The target is UPF0250 protein GCM10010995_09330 from Thiotrichales: MSNNGKKETPENKKEQALPAETTKAEGSETKQTETLFEFPCRFPIKIMANPQKEVAEFVLNTLEKYIENPEKIEFTTRESKTGKYISITAIFEATSKEQLDNIYQALSGHPEIHMVL

The starting antibody Fv, numbered sequentially along each chain, is: VH: EVQLLESGGGLVQPGGSLRLSCAASGFTLSSYNISWVRQAPGKGLEWVSSISPSEGLTYYADSVKGRFTISRDNSKNTLYLQMNSLRAEDTAVYYCARANGGRNPSERQLSVWGQGTTVTVSS VL: QAVLTQPASLSASPGASASLTCTLRSGISVESFIIYWYQQKPGSPPQYLLRYDSDSDKQQGSGVPSRFSGSKDASANAGILLISGLQSEDEADYYCMIYNMRKIVFGGGTKLTVL

Predicted starting complex, target first:
Amino acid sequence: MSNNGKKETPENKKEQALPAETTKAEGSETKQTETLFEFPCRFPIKIMANPQKEVAEFVLNTLEKYIENPEKIEFTTRESKTGKYISITAIFEATSKEQLDNIYQALSGHPEIHMVL
Amino acid sequence: EVQLLESGGGLVQPGGSLRLSCAASGFTLSSYNISWVRQAPGKGLEWVSSISPSEGLTYYADSVKGRFTISRDNSKNTLYLQMNSLRAEDTAVYYCARANGGRNPSERQLSVWGQGTTVTVSS
Amino acid sequence: QAVLTQPASLSASPGASASLTCTLRSGISVESFIIYWYQQKPGSPPQYLLRYDSDSDKQQGSGVPSRFSGSKDASANAGILLISGLQSEDEADYYCMIYNMRKIVFGGGTKLTVL
């Protein structure tokens, strides 16, 4: 999950990156996220949204625009017990920070999506 | 030169079977998304089936699912469409088409097309 | 309801412009899709023309004249193929296409007549 916001590519030498979830020491960095992953890596995102079926279709179609081998995307949805929201989990091969930034920006722009982690 | 050449079309009765072939030259077939697209006489384009690179995951239009099987033989660099339980509405010119750029998500346009092979299903 | 809807025919004069629409069904938004366009002349296979997602993410097919361009009309939920400076050789069938849920979907096609 990592919302770095909209950022111009930092010094992108060697495509180094960070794992999705790990115990972190915030040594010299005060910002969250996350030490950058080494690419390529299996990257999970979780989306919390209003419970319209079309939101899950939007998420999958959006991911397919940016991801090599879209057949390898692991994609699940769960409705809340009350039906008031859905949670979408997608796991895919991330190949660059730019790819992830594009995905997060595209998903976050949808009015029915509340959170992209 | 990158080319696709379809063959195996012909006249068949309803309920019959045919196997179409699409021979690829100038590129490695298993490195690209390849699709069958058909066109009935005087009608528009209809996607039929696709096979993904490498692992060869397959996708089918609802109208043919369970009756048609896409496959490839990498040693012959050839794509196949096995068509069973044929119906009159399967009458069409069948094209094979390659997505451009292989695995690149920005390059999925169908940029290479064969000339097509004609299937006529008639009693 | 068809996923993509195109008018069956359109006529325009030489030198004019033609605006060919590709309307997505309710429940999906044109903003979520790359719209691909193909031209087909009688007796020939389709030929890729261009794709359009946004002004910063578009691509013209090899050898396709710059008078062909793509755009989107979000209020109409449609992709647009604009052909300016129409020439007689532009008389053809035009198809839009998207990838939807890992499958390819074509529009029904528009026959463009140049009168």

All structures and binding outcomes here are computed predictions, not measurements.

The first round makes VH Leu57→Phe + VL Ile34→Phe, where the leucine in CDR-H2 rests against target Glu71 and the isoleucine in CDR-L1 against target Lys65. In this model, the pair appears to leave the antibody better at binding, and the variant becomes the template for further substitutions. Both phenylalanines keep the same partners. The rings may cover more of the aliphatic stems of those charged side chains, though neither can be credited alone.

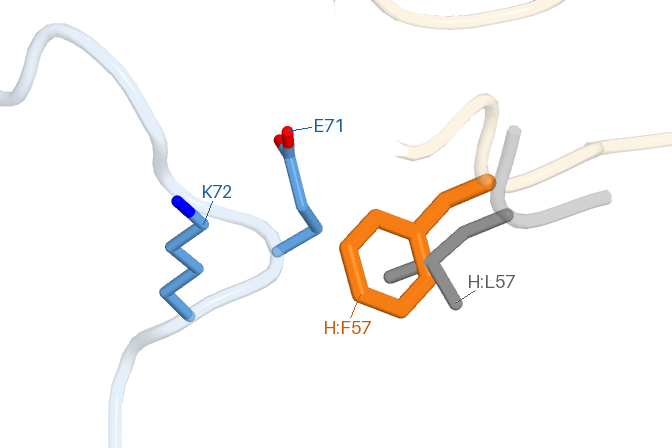
VH Leu57→Phe, with the old side chain gray, the new one orange, and target Glu71 and Lys72 blue. Here and below, any dashes link polar atoms that lie close in one sampled model; a bond that most other predictions lack is treated as absent in the text.

Round two tries VL Phe33→Asn + VL Phe34→Gln, replacing the rings that lie against Asn61 and Lys65 on a target helix. The model expects binding to fall sharply. It cannot place the antibody with confidence, so there are no new contacts to read. Presumably two amides are a poor replacement for an aromatic surface along this helix.

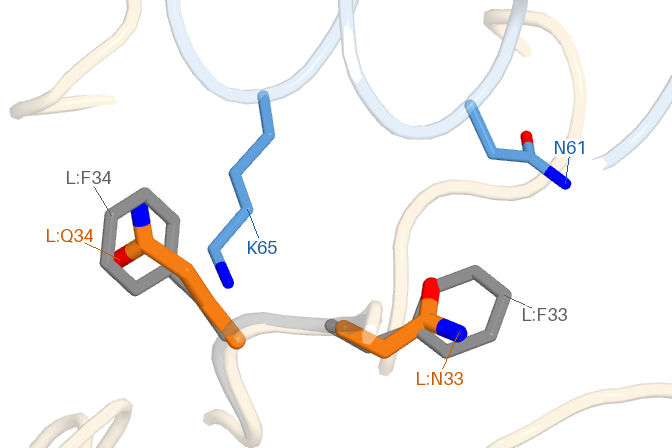
VL Phe33→Asn + VL Phe34→Gln, laid onto the template's pose beside target Asn61 and Lys65.

Next comes VH Pro105→Trp + VL Gly27→Arg. The CDR-H3 proline nestles against target Tyr66, Ile67 and Glu68, while the glycine only grazes target Glu54. Versus the template, this variant is predicted to bind far worse, and no reliable complex emerges. Tryptophan may disturb a loop that proline holds in shape, but losing glycine's flexibility in CDR-L1 could also matter.

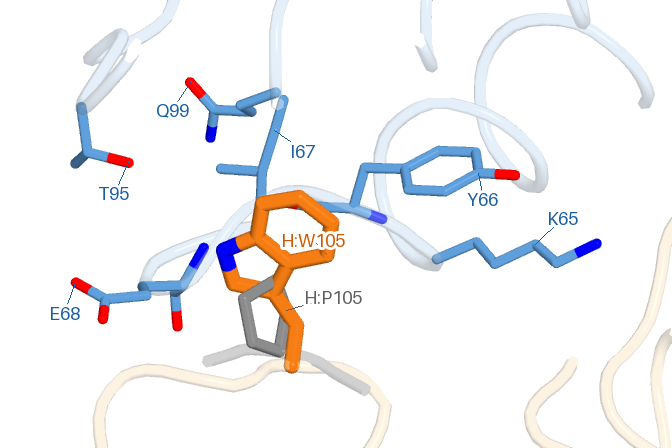
VH Pro105→Trp, with target residues including Tyr66, Ile67 and Glu68.

Round four, VH Phe57→Asn + VL Phe33→Asn, changes the rings that meet target Glu71 and Asn61. The antibody is expected to show a large loss in affinity. VH Asn57 still touches Glu71 and VL Asn33 hydrogen-bonds to Asn61, but the backbone of VL Met101 loses its own bond to that target asparagine. The new polar contact apparently does not repay the aromatic surface lost across the two sites.

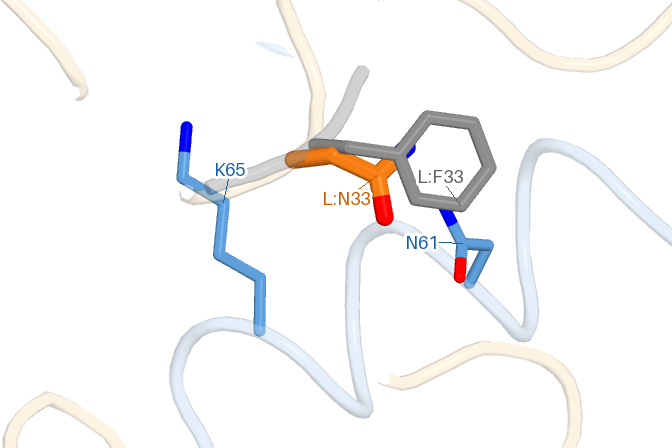
VL Phe33→Asn beside target Asn61 and Lys65.

VH Pro105→Gln + VL Tyr99→His returns to the proline on target residues 66 to 68, together with a CDR-L3 tyrosine that lightly brushes target Asn61 and Glu64. The pair greatly weakens predicted binding, and the model settles on no clear arrangement. Suspicion again falls on the loss of proline's rigidity, although the histidine may share the blame.

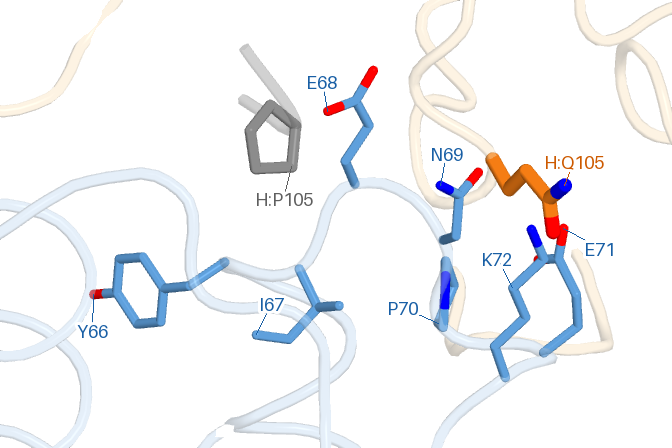
VH Pro105→Gln, laid onto the template's pose along target Tyr66 to Lys72.

Round six makes a single substitution, VH Tyr59→Ser, at a CDR-H2 residue in marginal contact with target Glu71. In the model, this appears to make a better binder, which becomes the template. The serine has no steady partner, but VH Phe57 now also reaches target Lys72, and VH Glu55 no longer sits close to the like charge of target Glu71. VH Arg108 trades its bonds to the target backbone for a salt bridge with Glu64. Removing a bulky ring plausibly lets its neighbours settle.

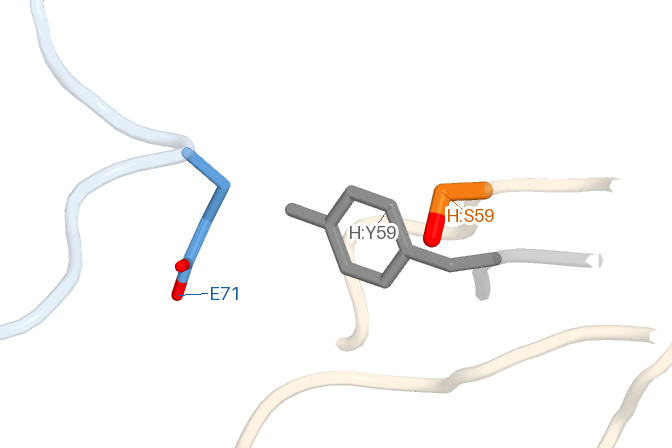
VH Tyr59→Ser near target Glu71.

In CDR-L3, round seven makes VL Asn100→Ser + VL Met101→Leu. The asparagine hydrogen-bonds to target Asn61, as does the backbone of the methionine, whose side chain lies on target Glu57 and Leu60. The model expects binding to rise, and both substitutions enter the template. Serine keeps the hydrogen bond, while leucine retains methionine's contacts and adds packing against Asn61 and a backbone bond to target Glu64. VL Tyr99 now meets target Pro70, and VH Arg108 returns from its salt bridge to the backbone of target Glu64 and Ile67. Together, the more compact side chains seem to seat the loop better on the helix.

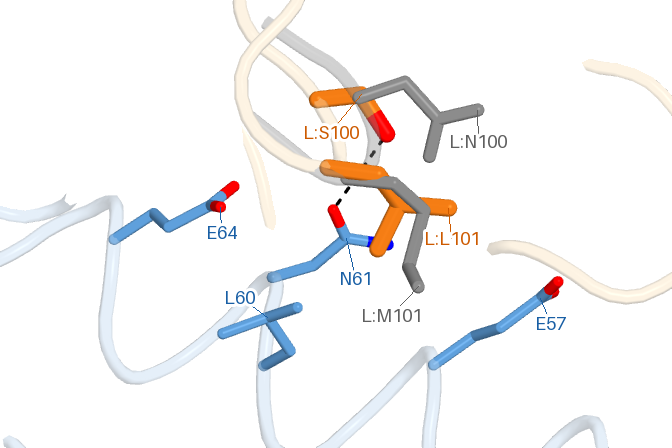
VL Asn100→Ser + VL Met101→Leu against target Glu57, Leu60, Asn61 and Glu64.

Round eight is VH Arg103→Ser + VL Ser100→Lys. The arginine lies along target Glu68 and Asn69, hydrogen-bonding to the latter, and the serine bonds to target Asn61. Compared with the template, the variant is modelled as binding far worse. VH Ser103 keeps only Glu68. VL Lys100 forms a salt bridge with target Glu57, but VL Arg25 loses its bridge to the same residue, and VL Leu101 loses its hold on Asn61. The lysine may be buying one contact at the cost of several, though its effect is not isolated.

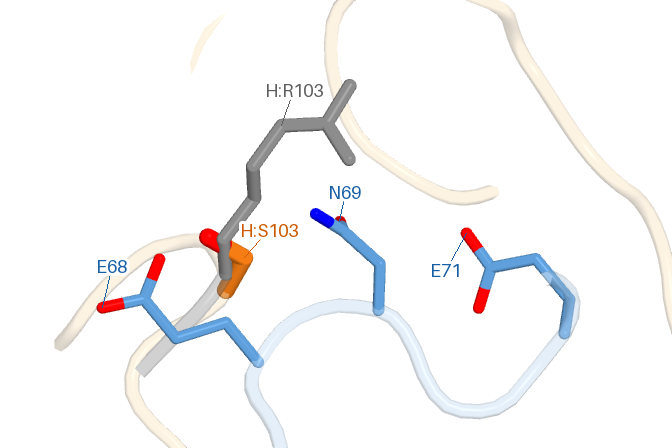
VH Arg103→Ser with target Glu68, Asn69 and Glu71.

VL Leu101→Glu then changes the side chain lying across target Glu57, Leu60 and Asn61. After this substitution, computed affinity shows a large loss. The backbone hydrogen bonds and the Leu60 contact survive, but the new carboxylate sits near that of Glu57. Charge repulsion and poorer hydrophobic packing are the likely causes.

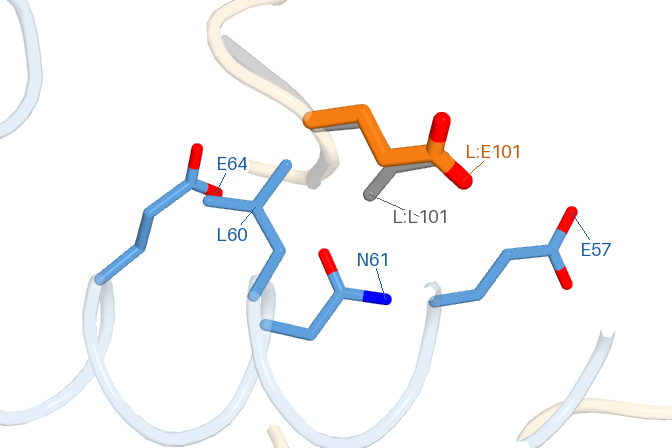
VL Leu101→Glu among target Glu57, Leu60, Asn61 and Glu64.

Round ten moves next door with VL Arg102→Phe. The arginine's side chain hydrogen-bonds to the backbone of target Pro70 and Ile73, and its own backbone to target Glu64. The substitution is predicted to weaken binding severely. The ring contacts target Leu60, Glu64 and Pro70 and the main-chain bond remains, but the side-chain bonds vanish, as do the contacts of VL Tyr99 with Pro70 and VH Phe57 with target Lys72. This site seems to need a donor for its backbone carbonyls more than added packing.

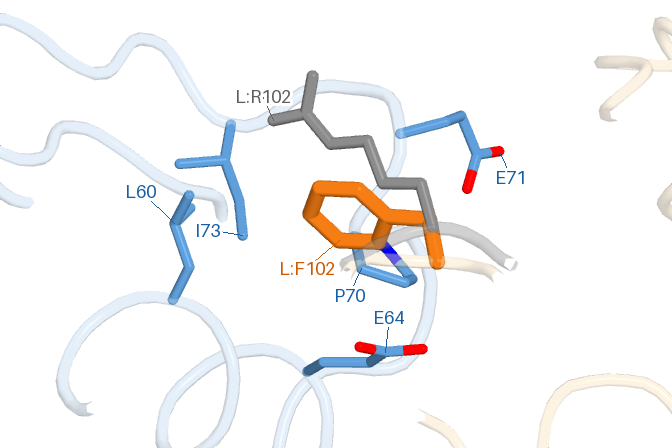
VL Arg102→Phe with target Leu60, Glu64, Pro70, Glu71 and Ile73.

VH Arg103→Asn revisits, on its own, the arginine along target Glu68 and Asn69. In this model, it appears to leave the antibody no better or worse at binding, and the template keeps arginine. Asparagine touches Glu68 but gives up Asn69, so that contact looks dispensable. Serine lost the same contact in round eight, which points toward VL Lys100 as the main problem there.

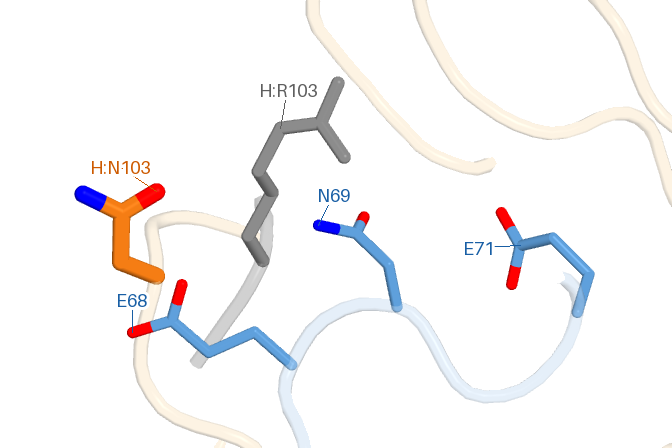
VH Arg103→Asn beside target Glu68, Asn69 and Glu71.

Round twelve combines VL Leu101→Ile + VL Arg102→Gly, altering the leucine on target Glu57, Leu60 and Asn61 and the arginine that reaches target Pro70 and Ile73. The model expects binding to fall. Isoleucine keeps leucine's contacts, whereas glycine retains only the backbone bond to target Glu64. The antibody also shifts, bringing VL Ile28 against Glu57. The missing arginine side chain is the likelier cause, although isoleucine's branching could contribute.

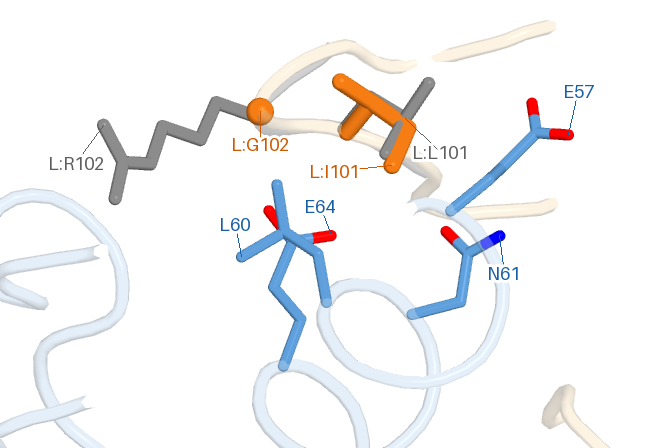
VL Leu101→Ile + VL Arg102→Gly, with the template laid onto the new pose near target Glu57, Leu60, Asn61 and Glu64.

Next, VL Phe34→Glu replaces the ring against target Lys65. Versus the template, predicted binding is far worse. One might expect a salt bridge, but the model finds no dependable placement for the antibody. Lys65 already pairs with VL Asp53 in the template, so it may benefit more from nonpolar cover, which isoleucine and phenylalanine both supply, than from another acid.

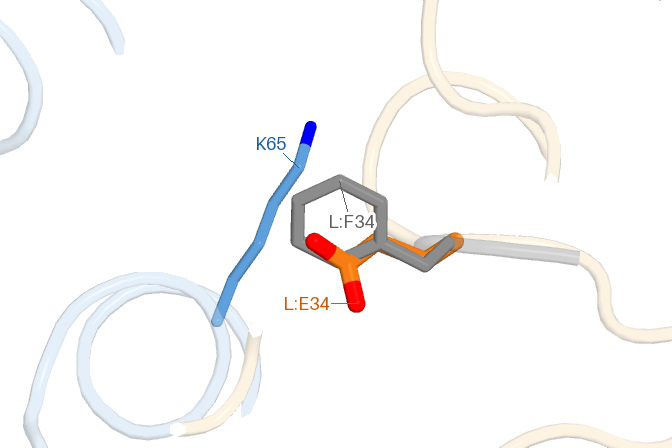
VL Phe34→Glu, laid onto the template's pose beside target Lys65.

Round fourteen makes VH Phe57→Tyr + VH Arg103→Asn, at the ring on target Glu71 and Lys72 and the arginine on target Glu68 and Asn69. Expected affinity is about level with the template, which stays unchanged. Tyrosine keeps the ring's contacts, and asparagine again holds only Glu68. Since the asparagine alone makes little difference, the added hydroxyl seems to be tolerated too.

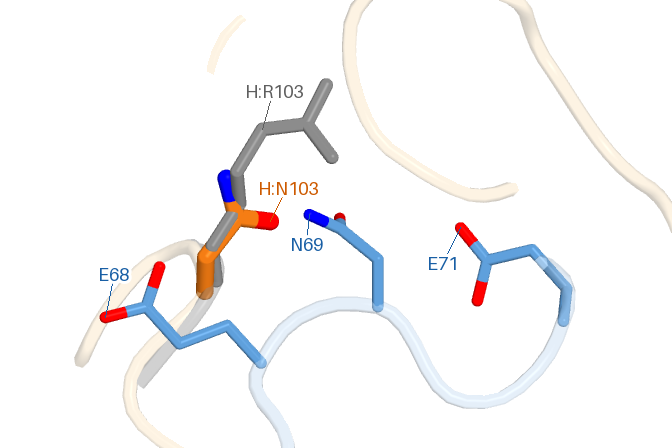
VH Arg103→Asn in the paired variant, with target Glu68, Asn69 and Glu71.

VH Glu55→Trp + VL Phe33→Tyr changes the salt-bridge partner of target Lys72 and the ring on target Asn61. The pair sharply weakens modelled binding and leaves the docking uncertain. Losing the charge pair, adding tryptophan's bulk or crowding the helix with a hydroxyl could each be responsible, and there are no trustworthy contacts to decide among them.

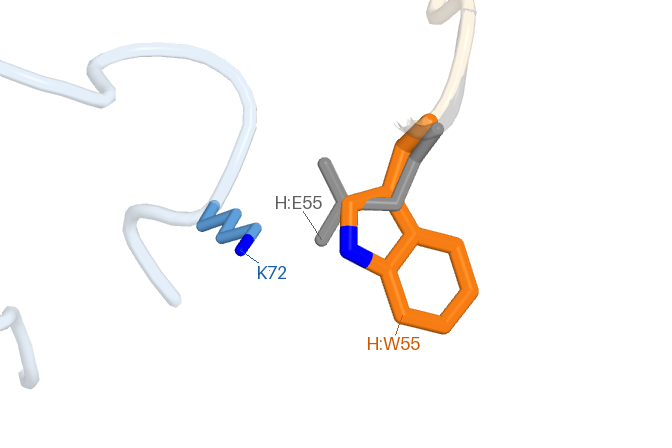
VH Glu55→Trp, laid onto the template's pose near target Lys72.

Round sixteen, VH Arg103→Asn + VL Arg102→Val, replaces the arginine along target Glu68 and Asn69 and the one bonded to the backbone of target Pro70 and Ile73. In this model, the antibody appears far worse at binding, with no convincing bound structure. Because the VH substitution is roughly neutral alone, valine is the probable cause. Like phenylalanine and glycine, it has no side-chain donor to offer those carbonyls.

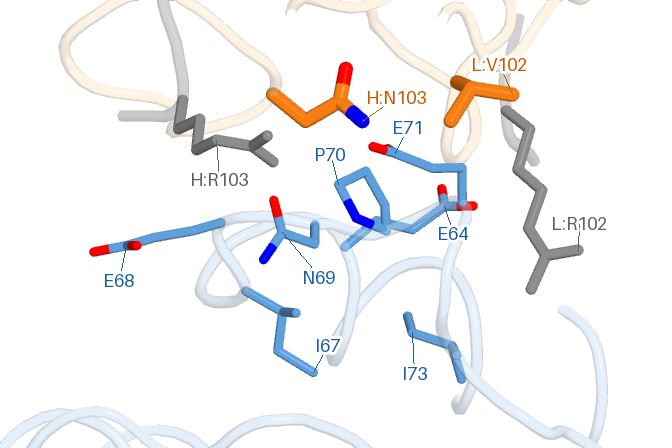
VH Arg103→Asn + VL Arg102→Val, laid onto the template's pose with target residues including Glu68, Asn69, Pro70 and Ile73.

Round seventeen tries VH Pro105→Val + VL Phe33→Trp, at the proline against target Tyr66, Ile67 and Glu68 and the ring against target Asn61. The model expects binding to fall steeply and cannot position the antibody reliably. Both replacements are hydrophobic, so exact shape probably matters at one or both sites.

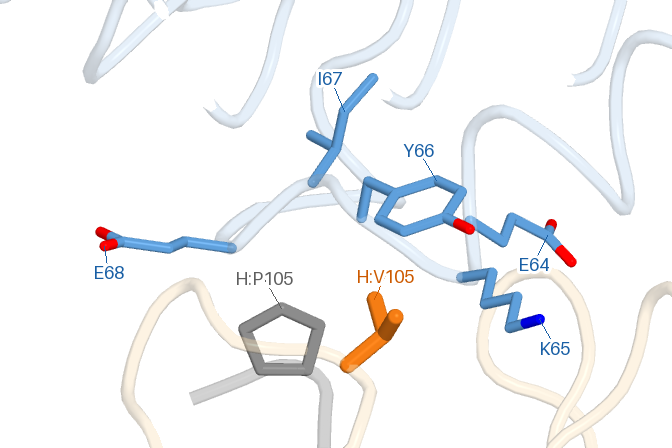
VH Pro105→Val, laid onto the template's pose along target Glu64 to Glu68.

The best design overall is the template from round seven, predicted to bind far better than the start and modelled with a confident interface. It carries VH Leu57→Phe + VH Tyr59→Ser + VL Ile34→Phe + VL Asn100→Ser + VL Met101→Leu.

Its sequence is: VH: EVQLLESGGGLVQPGGSLRLSCAASGFTLSSYNISWVRQAPGKGLEWVSSISPSEGFTSYADSVKGRFTISRDNSKNTLYLQMNSLRAEDTAVYYCARANGGRNPSERQLSVWGQGTTVTVSS VL: QAVLTQPASLSASPGASASLTCTLRSGISVESFFIYWYQQKPGSPPQYLLRYDSDSDKQQGSGVPSRFSGSKDASANAGILLISGLQSEDEADYYCMIYSLRKIVFGGGTKLTVL

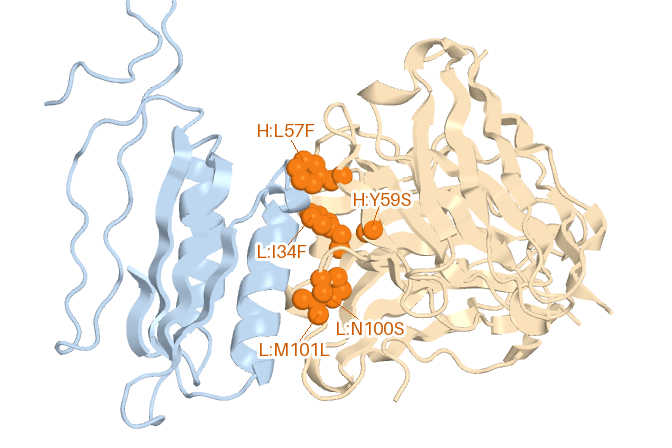
The whole final complex, with the target pale blue, the antibody pale orange, and side chains that differ from the start as orange spheres.

Against this target, the predictions favor light-chain loops fitted closely to the helix from Glu57 to Lys65. In CDR-L3 that means a small polar residue at VL 100 for target Asn61, leucine at VL 101 over target Glu57 and Leu60, and arginine at VL 102 to reach the backbone of target Pro70 and Ile73. In CDR-L1 they favor phenylalanines at VL 33 and 34, covering target Asn61 and Lys65, flanked by salt bridges from VL Arg25 to target Glu57 and from VL Asp53 to Lys65.

On the heavy chain, they favor phenylalanine or tyrosine at VH 57 over target Glu71 and Lys72, with a small neighbour at VH 59, while VH 103 accepts arginine or asparagine. VH Pro105 and VH Glu55 look worth keeping, though like VL Phe33 they are only ever changed alongside another residue. The things to avoid are an acid at VL 34 or VL 101, loss of the arginine at VL 102, and probably a long cation at VL 100.